# Tuning a Three-Helix Minibinder Against an RND Transporter Domain

## The target and its site

The target is an RND transporter from Pseudomonadota, and the sequence below may be only one domain of it. Transporters of this family help bacteria pump substances out across the cell envelope.

Target sequence: MKKLLIAGLLGSCLSLSAHASDEHAGHHGAVQTEASMSQGEVRKVDMASGKVTLRHGPIANLGMPPMTMVFTAKDKSQLEGLAVGDKVQFAADKEGSQYVVTELKAAD

The binder is a 64-residue minibinder, and its starting version is the first incumbent, the design each mutant must beat.

Starting binder: SAEEMFLELQDYILELYRKDPEKFEEVKEPFEQMAEAFSDLSEEEKREAVRLMLAYVKRKAASN

Here is the predicted structure of the unmutated complex.
Amino acid sequence: MKKLLIAGLLGSCLSLSAHASDEHAGHHGAVQTEASMSQGEVRKVDMASGKVTLRHGPIANLGMPPMTMVFTAKDKSQLEGLAVGDKVQFAADKEGSQYVVTELKAAD
Amino acid sequence: SAEEMFLELQDYILELYRKDPEKFEEVKEPFEQMAEAFSDLSEEEKREAVRLMLAYVKRKAASN
């Protein structure tokens, strides 16, 4: 039950000089972790503009917490057949100033 | 355009999370409600909604 909280707001003291093994305590299965898929629920689909609103869990590569955001689908066909309430897995990235869904699959 | 303004708002919200998670939590739900309704708004309504939300979020970010 113990746990440790961050302390030390004195600037960053987390930079190790070359040692890559600072623990994250994560578990890695057979992963494609660099752009790991995120999970979300469809809240709105706008086929005309190619946008999807997702209530999503964490998106690690973008530093996003769980929240609801509007994404632009890289390919509008990815949005075909989606309905509000559908659970999905998706990959997201930032392209310029836009938040883009590059891959999206039903998680059913 | 309303789309560019909305993208700027999303960036601001995420930056607020990084700087002050407690204030992010205060504005998260209002922002999410607007985001869900956004595509249903006219262009003028979209611009006004983003203006109002950004002003609200900036006011919260500046308060203690």
């Amino acid at each position: 039950m113990k746990k440790l909280l961050i302390a030390g707001l004195l600037g960053s003291c987390l930079s190790l000089s070359a040692h890559a093994s600072d623990e994250h305590a994560g578990h890695h299965g057979a992963v494609q972790t660099e752009a790991s898929m995120s999970q979300g629920e469809v809240r709105k689909v706008d086929m005309a503009s190619g946008k999807v609103t997702l209530r999503h869990g964490p998106i690690a590569n973008l530093g996003m917490p769980p929240m609801t955001m509007v994404f632009t689908a890289k390919d509008k066909s990815q949005l075909e057949g989606l309905a509000v309430g559908d659970k999905v897995q998706f990959a997201a990235d930032k392209e310029g100033s836009q938040y883009v869904v590059t891959e999206l699959k039903a998680a059913d | 355009s309303a789309e560019e303004m909305f993208l700027e708002l999303q960036d601001y919200i995420l930056e607020l999370y990084r700087k002050d998670p407690e204030k992010f939590e205060e504005v998260k739900e209002p922002f999410e409600q607007m985001a869900e309704a956004f595509s249903d708004l006219s262009e003028e309504e979209k611009r006004e909604a983003v203006r109002l939300m950004l002003a609200y979020v900036k006011r919260k970010a500046a308060s203690n």

Structures and outcomes here are all computed: a score for the interface, taken from a structure prediction model and not from a laboratory assay, decides every label. Whether any of these designs really binds is unknown.

The site combines two kinds of surface. One is largely nonpolar: M67, M69 and V70 on a strand, with M64, P65 and P66 in the loop before it. The other is basic, with R43, K44, K51 and K94 offering positive charge. T68, S97, Q98 and Y99 add polar and aromatic character.

The binder meets this site with its first two helices. On helix 1, F6 lies against V70, L7 against S97 and Q98, and L14 against M64 and Y99. Q10 covers M69 and hydrogen-bonds to the backbone of V70, D11 pairs with K94 and Y99, and Y17 meets P65. On helix 2, F24, K28, F31 and E32 gather around M67, while E36 forms a salt bridge with R43 and D40 one with K44.

## T68, the proline loop and R43

The first mutant carries E32N, on helix 2. It is predicted to be harmless, scoring level with the incumbent, which stays in place. The binder's E32 rests against the target's M67 and T68, and its side chain hydrogen-bonds to the backbone of T68. N32 does all of this too. Asparagine is polar like glutamate but uncharged, so the negative charge probably matters little here.

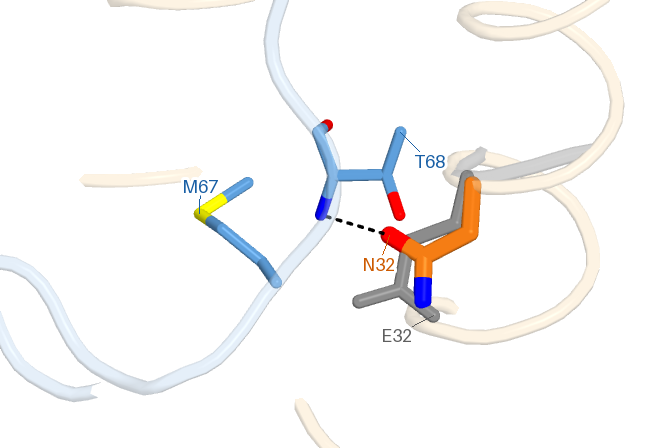
Close-up of E32N beside target residues M67 and T68, with the old side chain in gray, the new one in orange and the target in blue. These views use one predicted model apiece and draw its polar contacts as dashes; the discussion ignores those that don't recur across predictions.

The next mutant carries Y17H, on helix 1. By the score it is neither superior nor inferior to any meaningful degree, and the incumbent is kept. Y17 sits against the target's P65, and so does H17. Both side chains are aromatic rings, which plausibly explains why one can stand in for the other beside a proline.

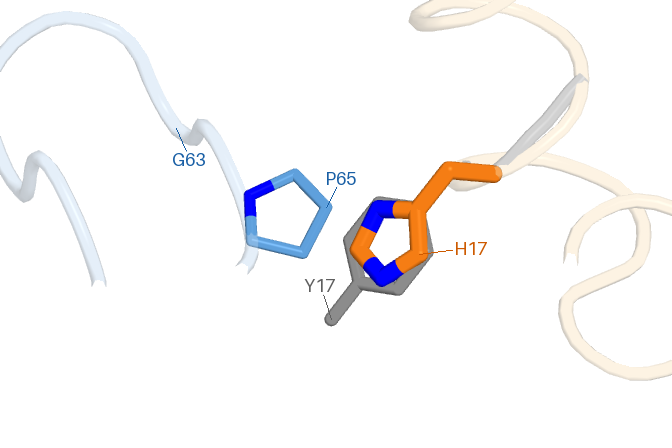
Close-up of Y17H beside target residues G63 and P65.

Now helix 2 receives E36N. This mutant is predicted to bind far more weakly, so the starting design remains the incumbent. E36 had covered R43 and formed a salt bridge with it; N36 merely grazes R43, T53 and T68. Asparagine has no charge to offer an arginine, and that is the likely reason for the drop. The binder's E3 also loses its contact with K51 in this model.

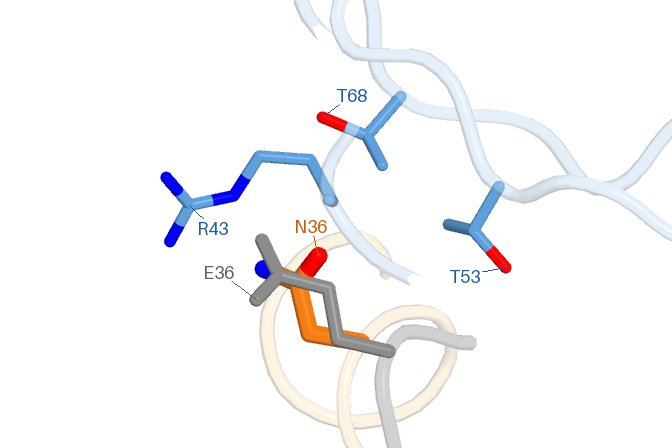
Close-up of E36N beside target residues R43, T53 and T68.

## The nonpolar strand and its charged neighbors

K28F/E32T changes two helix 2 residues at once. The double mutant is predicted to be very harmful and is not carried forward. K28 had hydrogen-bonded to the backbone of P66 while lying on M67; F28 keeps only M67. T32 still meets T68, but it gives up M67 and the hydrogen bond that E32 made. F24 loses P65 and M67 as well. Lost polar contacts probably contribute, though the pair cannot show which edit does the damage.

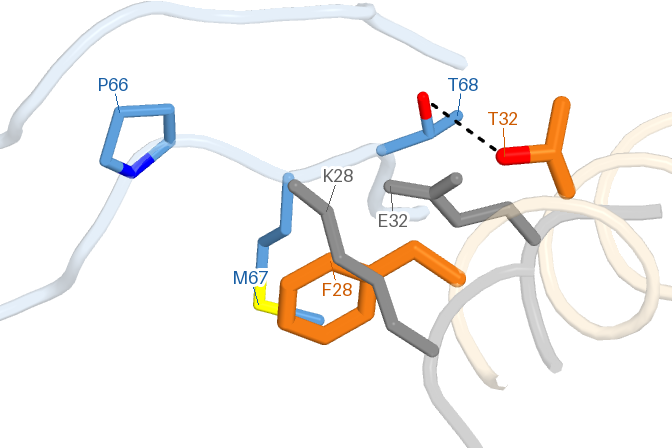
Close-up of K28F and E32T beside target residues P66, M67 and T68.

D11L/E36Y places one edit on each helix. The result is far inferior by the score, and the incumbent holds. D11 had a salt bridge with K94 and a hydrogen bond to Y99, whereas L11 only rests on Y99. Y36 still lies against R43 but cannot form the salt bridge that E36 made. Two acids facing basic residues are gone, a plausible cause, but the binder also shifts in its predicted pose and the two effects cannot be separated.

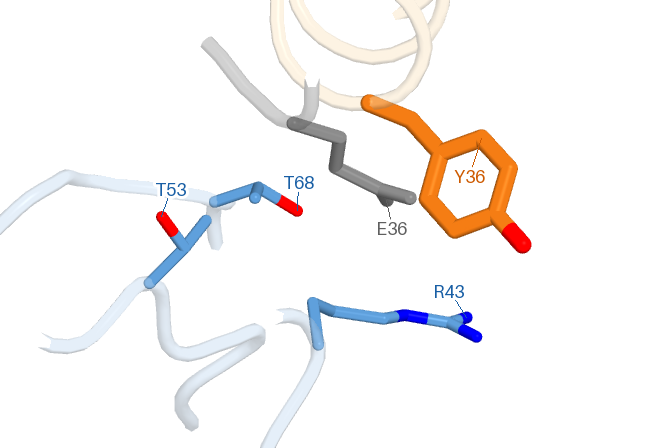
Close-up of E36Y beside target residues R43, T53 and T68.

F6Y is a single edit near the start of helix 1. It is predicted to make no real difference, so the incumbent is unchanged. F6 lies against V70; Y6 does the same and adds a hydrogen bond from its side chain to the V70 backbone. Meanwhile E3 loses its contact with K51. The new bond and the lost contact may offset each other, but the model does not settle that.

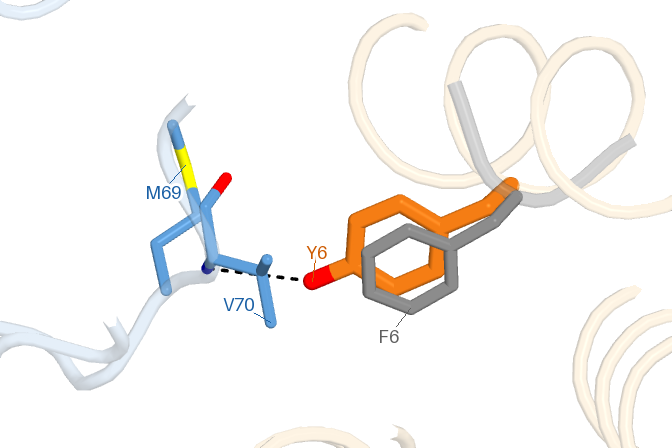
Close-up of F6Y beside target residues M69 and V70.

E36D/D40N alters two acids on helix 2. This mutant is predicted to bind much more weakly, and the starting design stays on as the incumbent. D36 keeps the salt bridge with R43 but no longer covers that residue, perhaps because aspartate is shorter than glutamate. N40, having no charge, loses the salt bridge to K44 and has no lasting hold on the target. Either edit, or both, could be responsible.

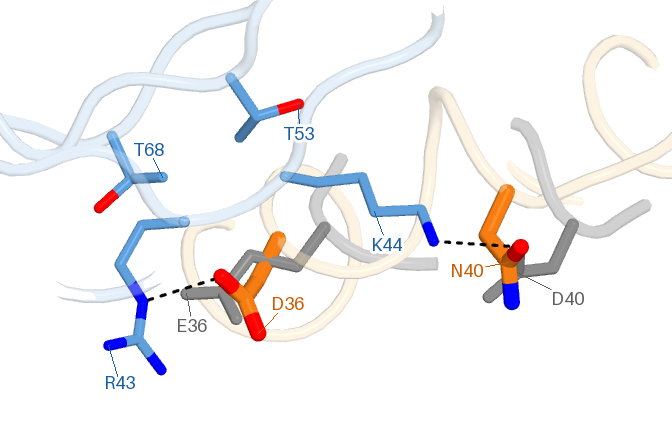
Close-up of E36D and D40N beside target residues R43, K44, T53 and T68.

Q10R/E32F again pairs the two helices. It is predicted to be severely harmful, and the incumbent survives. Q10 had touched M69 and hydrogen-bonded to the backbone of V70; R10 reaches M69 and Y99 and bonds to the backbone of S97 instead. F32 remains on M67 and T68, but a phenylalanine side chain cannot supply the hydrogen bond that E32 made to T68. Elsewhere, the salt bridge between D11 and K94 disappears. The losses are spread too widely to blame one edit.

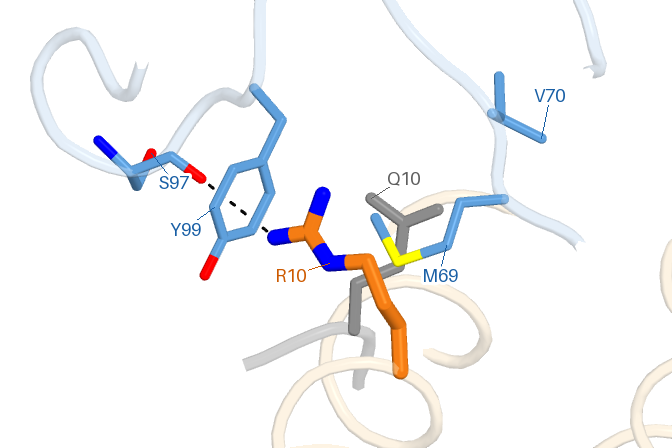
Close-up of Q10R beside target residues M69, V70, S97 and Y99.

## The far end of helix 2, near K44 and V70

D40Y changes a single acid on helix 2. The mutant is predicted to be harmful, clearly though not drastically, and the incumbent is retained. D40 forms a salt bridge with K44, while Y40 lies against the same lysine without one. Tyrosine is bulky and uncharged where aspartate is small and negative; either difference could matter, and the contacts do not say which.

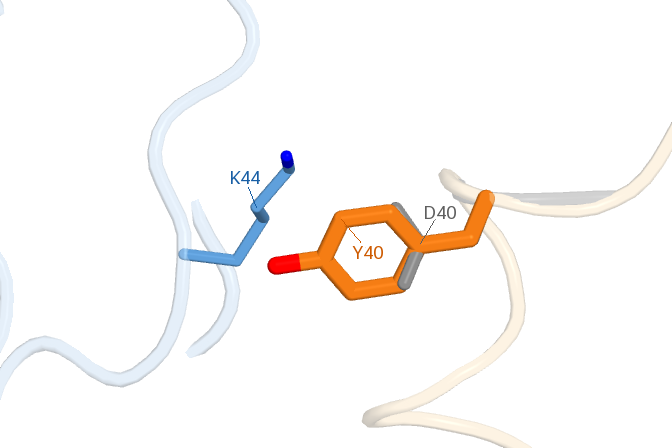
Close-up of D40Y beside target residue K44.

F24I/E36Y edits both ends of the helix 2 contact surface. It is far inferior by the score and is set aside. F24 had rested on P65 and M67, but I24 finds no steady partner on the target. Y36 keeps touching R43 without the salt bridge. E32 swaps its hydrogen bond at T68 for a salt bridge with the target's R55. A lost aromatic contact and a lost charge pair both fit the drop, and neither can be singled out.

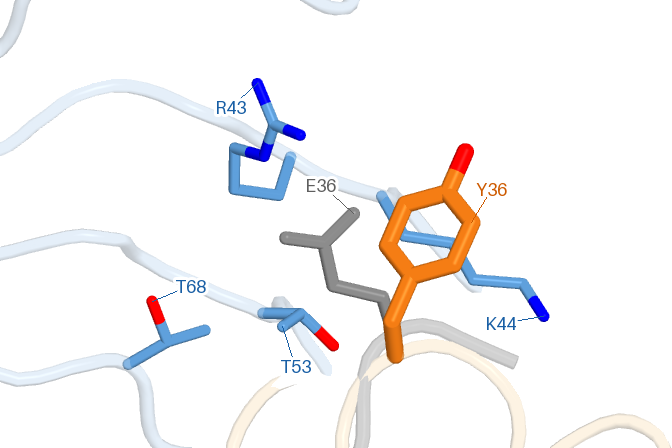
Close-up of E36Y beside target residues R43, K44, T53 and T68.

S39L replaces a small polar residue on helix 2. This mutant is predicted to bind more tightly, a plain gain, and it becomes the new incumbent. S39 had touched only D46. L39 lies across K44, K51 and V70, and the neighboring A35 now meets T68. Leucine is larger and nonpolar, so it probably gains by covering V70 and the carbon chains of the two lysines.

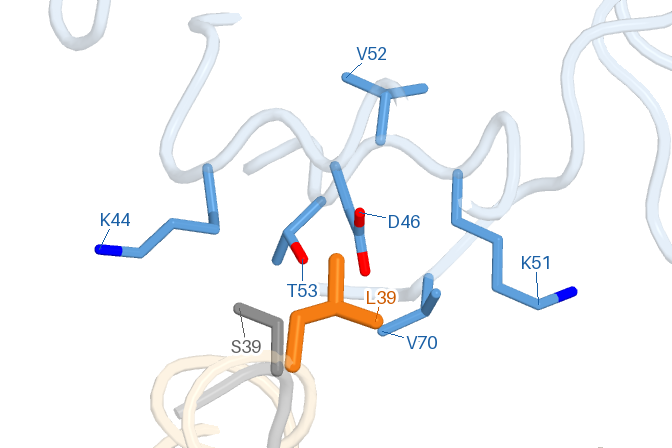
Close-up of S39L beside target residues K44, D46, K51, V52, T53 and V70.

## M67, the S97 loop and the start of helix 1

From here each mutant is built on the S39L design. F31M/F38L changes two helix 2 phenylalanines, and the outcome is predicted to be very harmful, leaving the S39L design as the incumbent. F31 rests firmly on M67, whereas M31 only brushes it. Position 38 has a slight contact with V70 both before and after. The loss of an aromatic ring at M67 is therefore the more visible change, but the mutant does not isolate it.

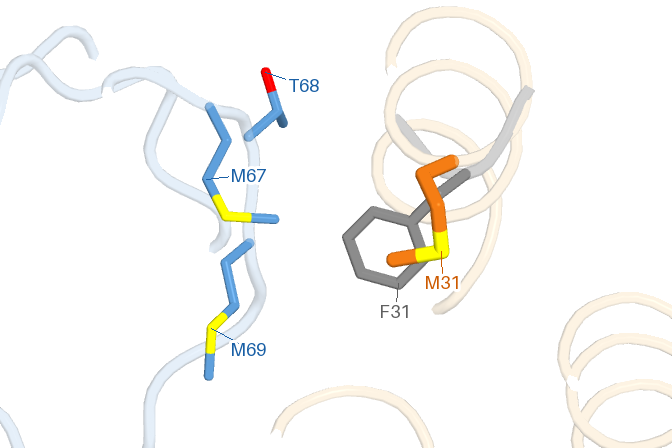
Close-up of F31M beside target residues M67, T68 and M69.

L7N is a single edit on helix 1. It is predicted to be harmless, with no clear change in score, and the incumbent stays. L7 covers S97 and Q98; N7 lets go of Q98 but hydrogen-bonds to the backbone of S97. A polar side chain suits this polar spot about as well as a nonpolar one, probably because the new bond makes up for the smaller contact.

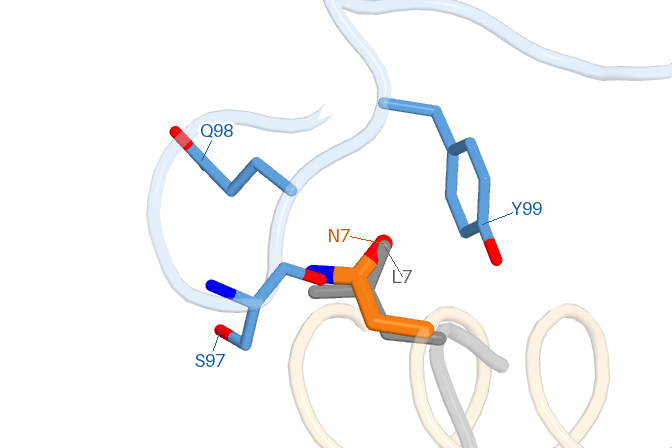
Close-up of L7N beside target residues S97, Q98 and Y99.

F31I/Q33E returns to helix 2. The mutant is inferior by the score, plainly so, and the incumbent is kept. I31 makes only a faint contact with M67, where F31 had sat firmly. Position 33 has no steady target contact as either glutamine or glutamate. Isoleucine lacks the flat ring of phenylalanine, a likely reason for the poorer fit on M67, though a part played by Q33E cannot be excluded.

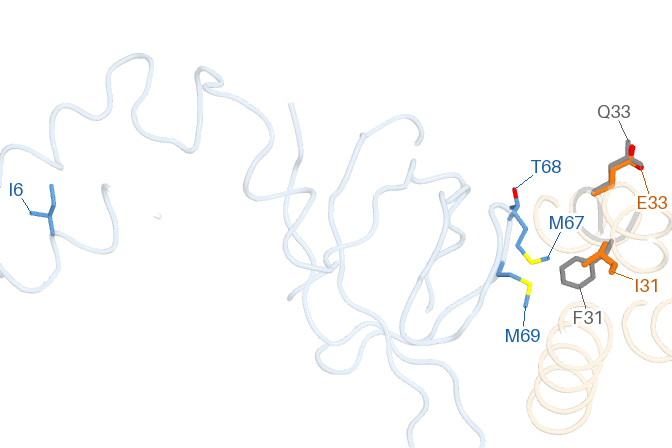
Close-up of F31I and Q33E beside target residues M67, T68 and M69.

F6M/E32D joins an edit on helix 1 to one on helix 2. It is predicted to be helpful, a plain improvement, and the triple mutant F6M/E32D/S39L becomes the incumbent. D32 keeps everything E32 had: M67, T68 and the hydrogen bond to the T68 backbone. M6 touches V70 more lightly than F6 did, and K28 loses its hydrogen bond to P66. The listed contacts do not explain the gain, and neither edit can claim it alone.

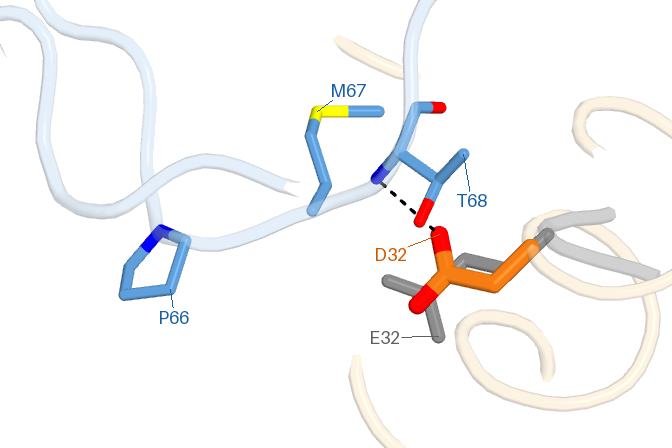
Close-up of E32D beside target residues P66, M67 and T68.

## K44, T68 and S97 around the new side chains

D40G is tried on the triple mutant. It is predicted to leave the score essentially unchanged, so the incumbent stays. D40 touches K44 and forms a salt bridge with it, while G40, with no side chain, scarcely reaches it. L39 picks up V52, and F38 loses V70. With L39 also covering K44, the salt bridge may be dispensable in this design.

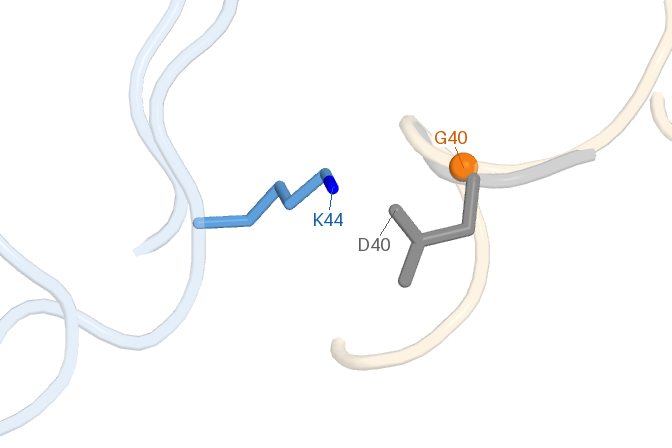
Close-up of D40G beside target residue K44.

A35D puts an acid in the middle of helix 2. The mutant is predicted to be harmful, a plain loss, and the incumbent is untouched. A35 and D35 both meet T68, so that contact does not explain the result. Aspartate brings a charge to a place where a small nonpolar side chain sat, which may be the cost. D11 also loses its packing against Y99.

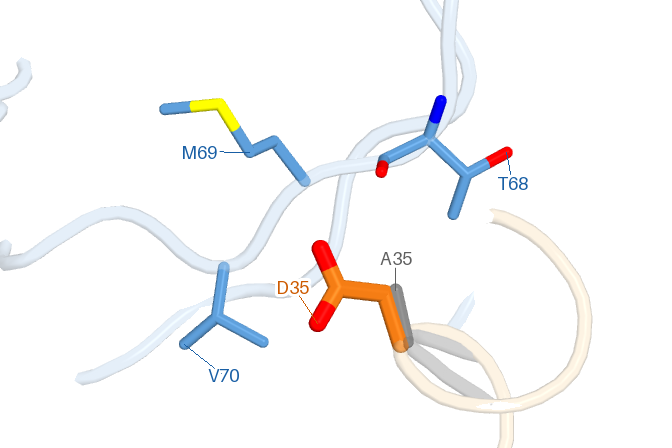
Close-up of A35D beside target residues T68, M69 and V70.

L7N/D40G combines two edits at separate places, one on each helix. It scores about level with the incumbent, which is retained. N7 touches S97 but not Q98, this time without a hydrogen bond, and G40 again scarcely reaches K44. M6 settles on V70 and L39 adds V52. These small gains may balance the losses.

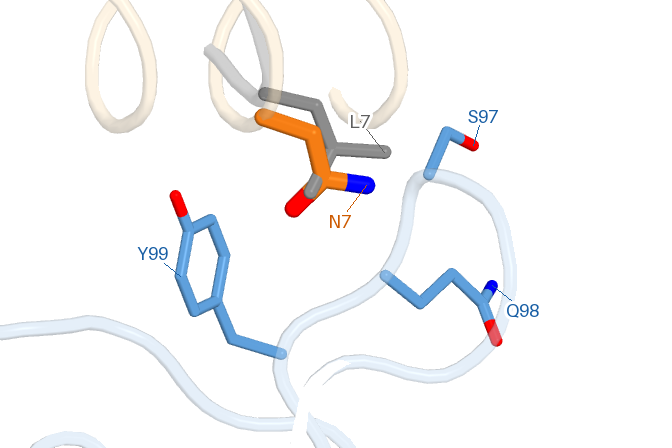
Close-up of L7N beside target residues S97, Q98 and Y99.

## The best design

The best design overall is F6M/E32D/S39L, predicted to be far superior to the starting binder, with a confidently modelled interface.

Final binder: SAEEMMLELQDYILELYRKDPEKFEEVKEPFDQMAEAFLDLSEEEKREAVRLMLAYVKRKAASN

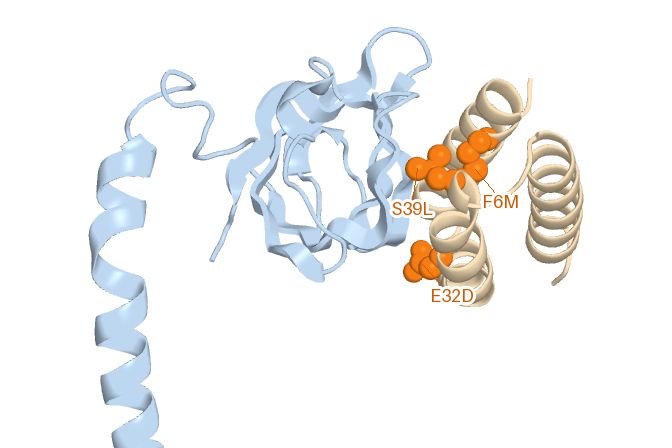
The whole final complex, with the target in pale blue, the binder in pale orange and the side chains that differ from the start as orange spheres.

## What this target wants from a binder

The predictions favor a binder that matches each half of the site in kind: nonpolar side chains over M67, P65 and V70, and acids facing the basic residues.

The clearest charge lesson is at position 36. Glutamate both covers R43 and pairs with it, and N36 alone is predicted to cost a great deal. Tyrosine and aspartate also appear only in much weaker mutants, though always with a second edit. D11, facing K94 and Y99, looks worth keeping, but its one replacement came with E36Y. The acid at position 40 seems less critical: glycine is tolerated once L39 is present, while tyrosine in the starting design is not.

Around M67, the predictions favor phenylalanine at positions 24 and 31. Isoleucine at either, or methionine at 31, goes with a weaker contact and a lower score, always alongside another edit. At position 39, a larger nonpolar side chain is the best-supported single improvement, because S39L was tested alone.

Position 32 favors a polar side chain that can hydrogen-bond to the T68 backbone. Glutamate, asparagine and aspartate all do so, while threonine and phenylalanine lose the bond in poorly scoring double mutants. Position 35 is better left small and uncharged. Q10 and K28 are best kept for now, since their replacements were tested only in pairs.

Some positions are forgiving. Tyrosine or histidine serves against P65 at position 17, and leucine or asparagine beside S97 at position 7. Position 6 accepts phenylalanine or tyrosine against V70, and methionine appears in the best design, though its own share of that gain is unknown.

The things to avoid, on these predictions, are removing the acid that faces R43, trimming the aromatic rings over M67, and placing a charge at position 35 beside T68.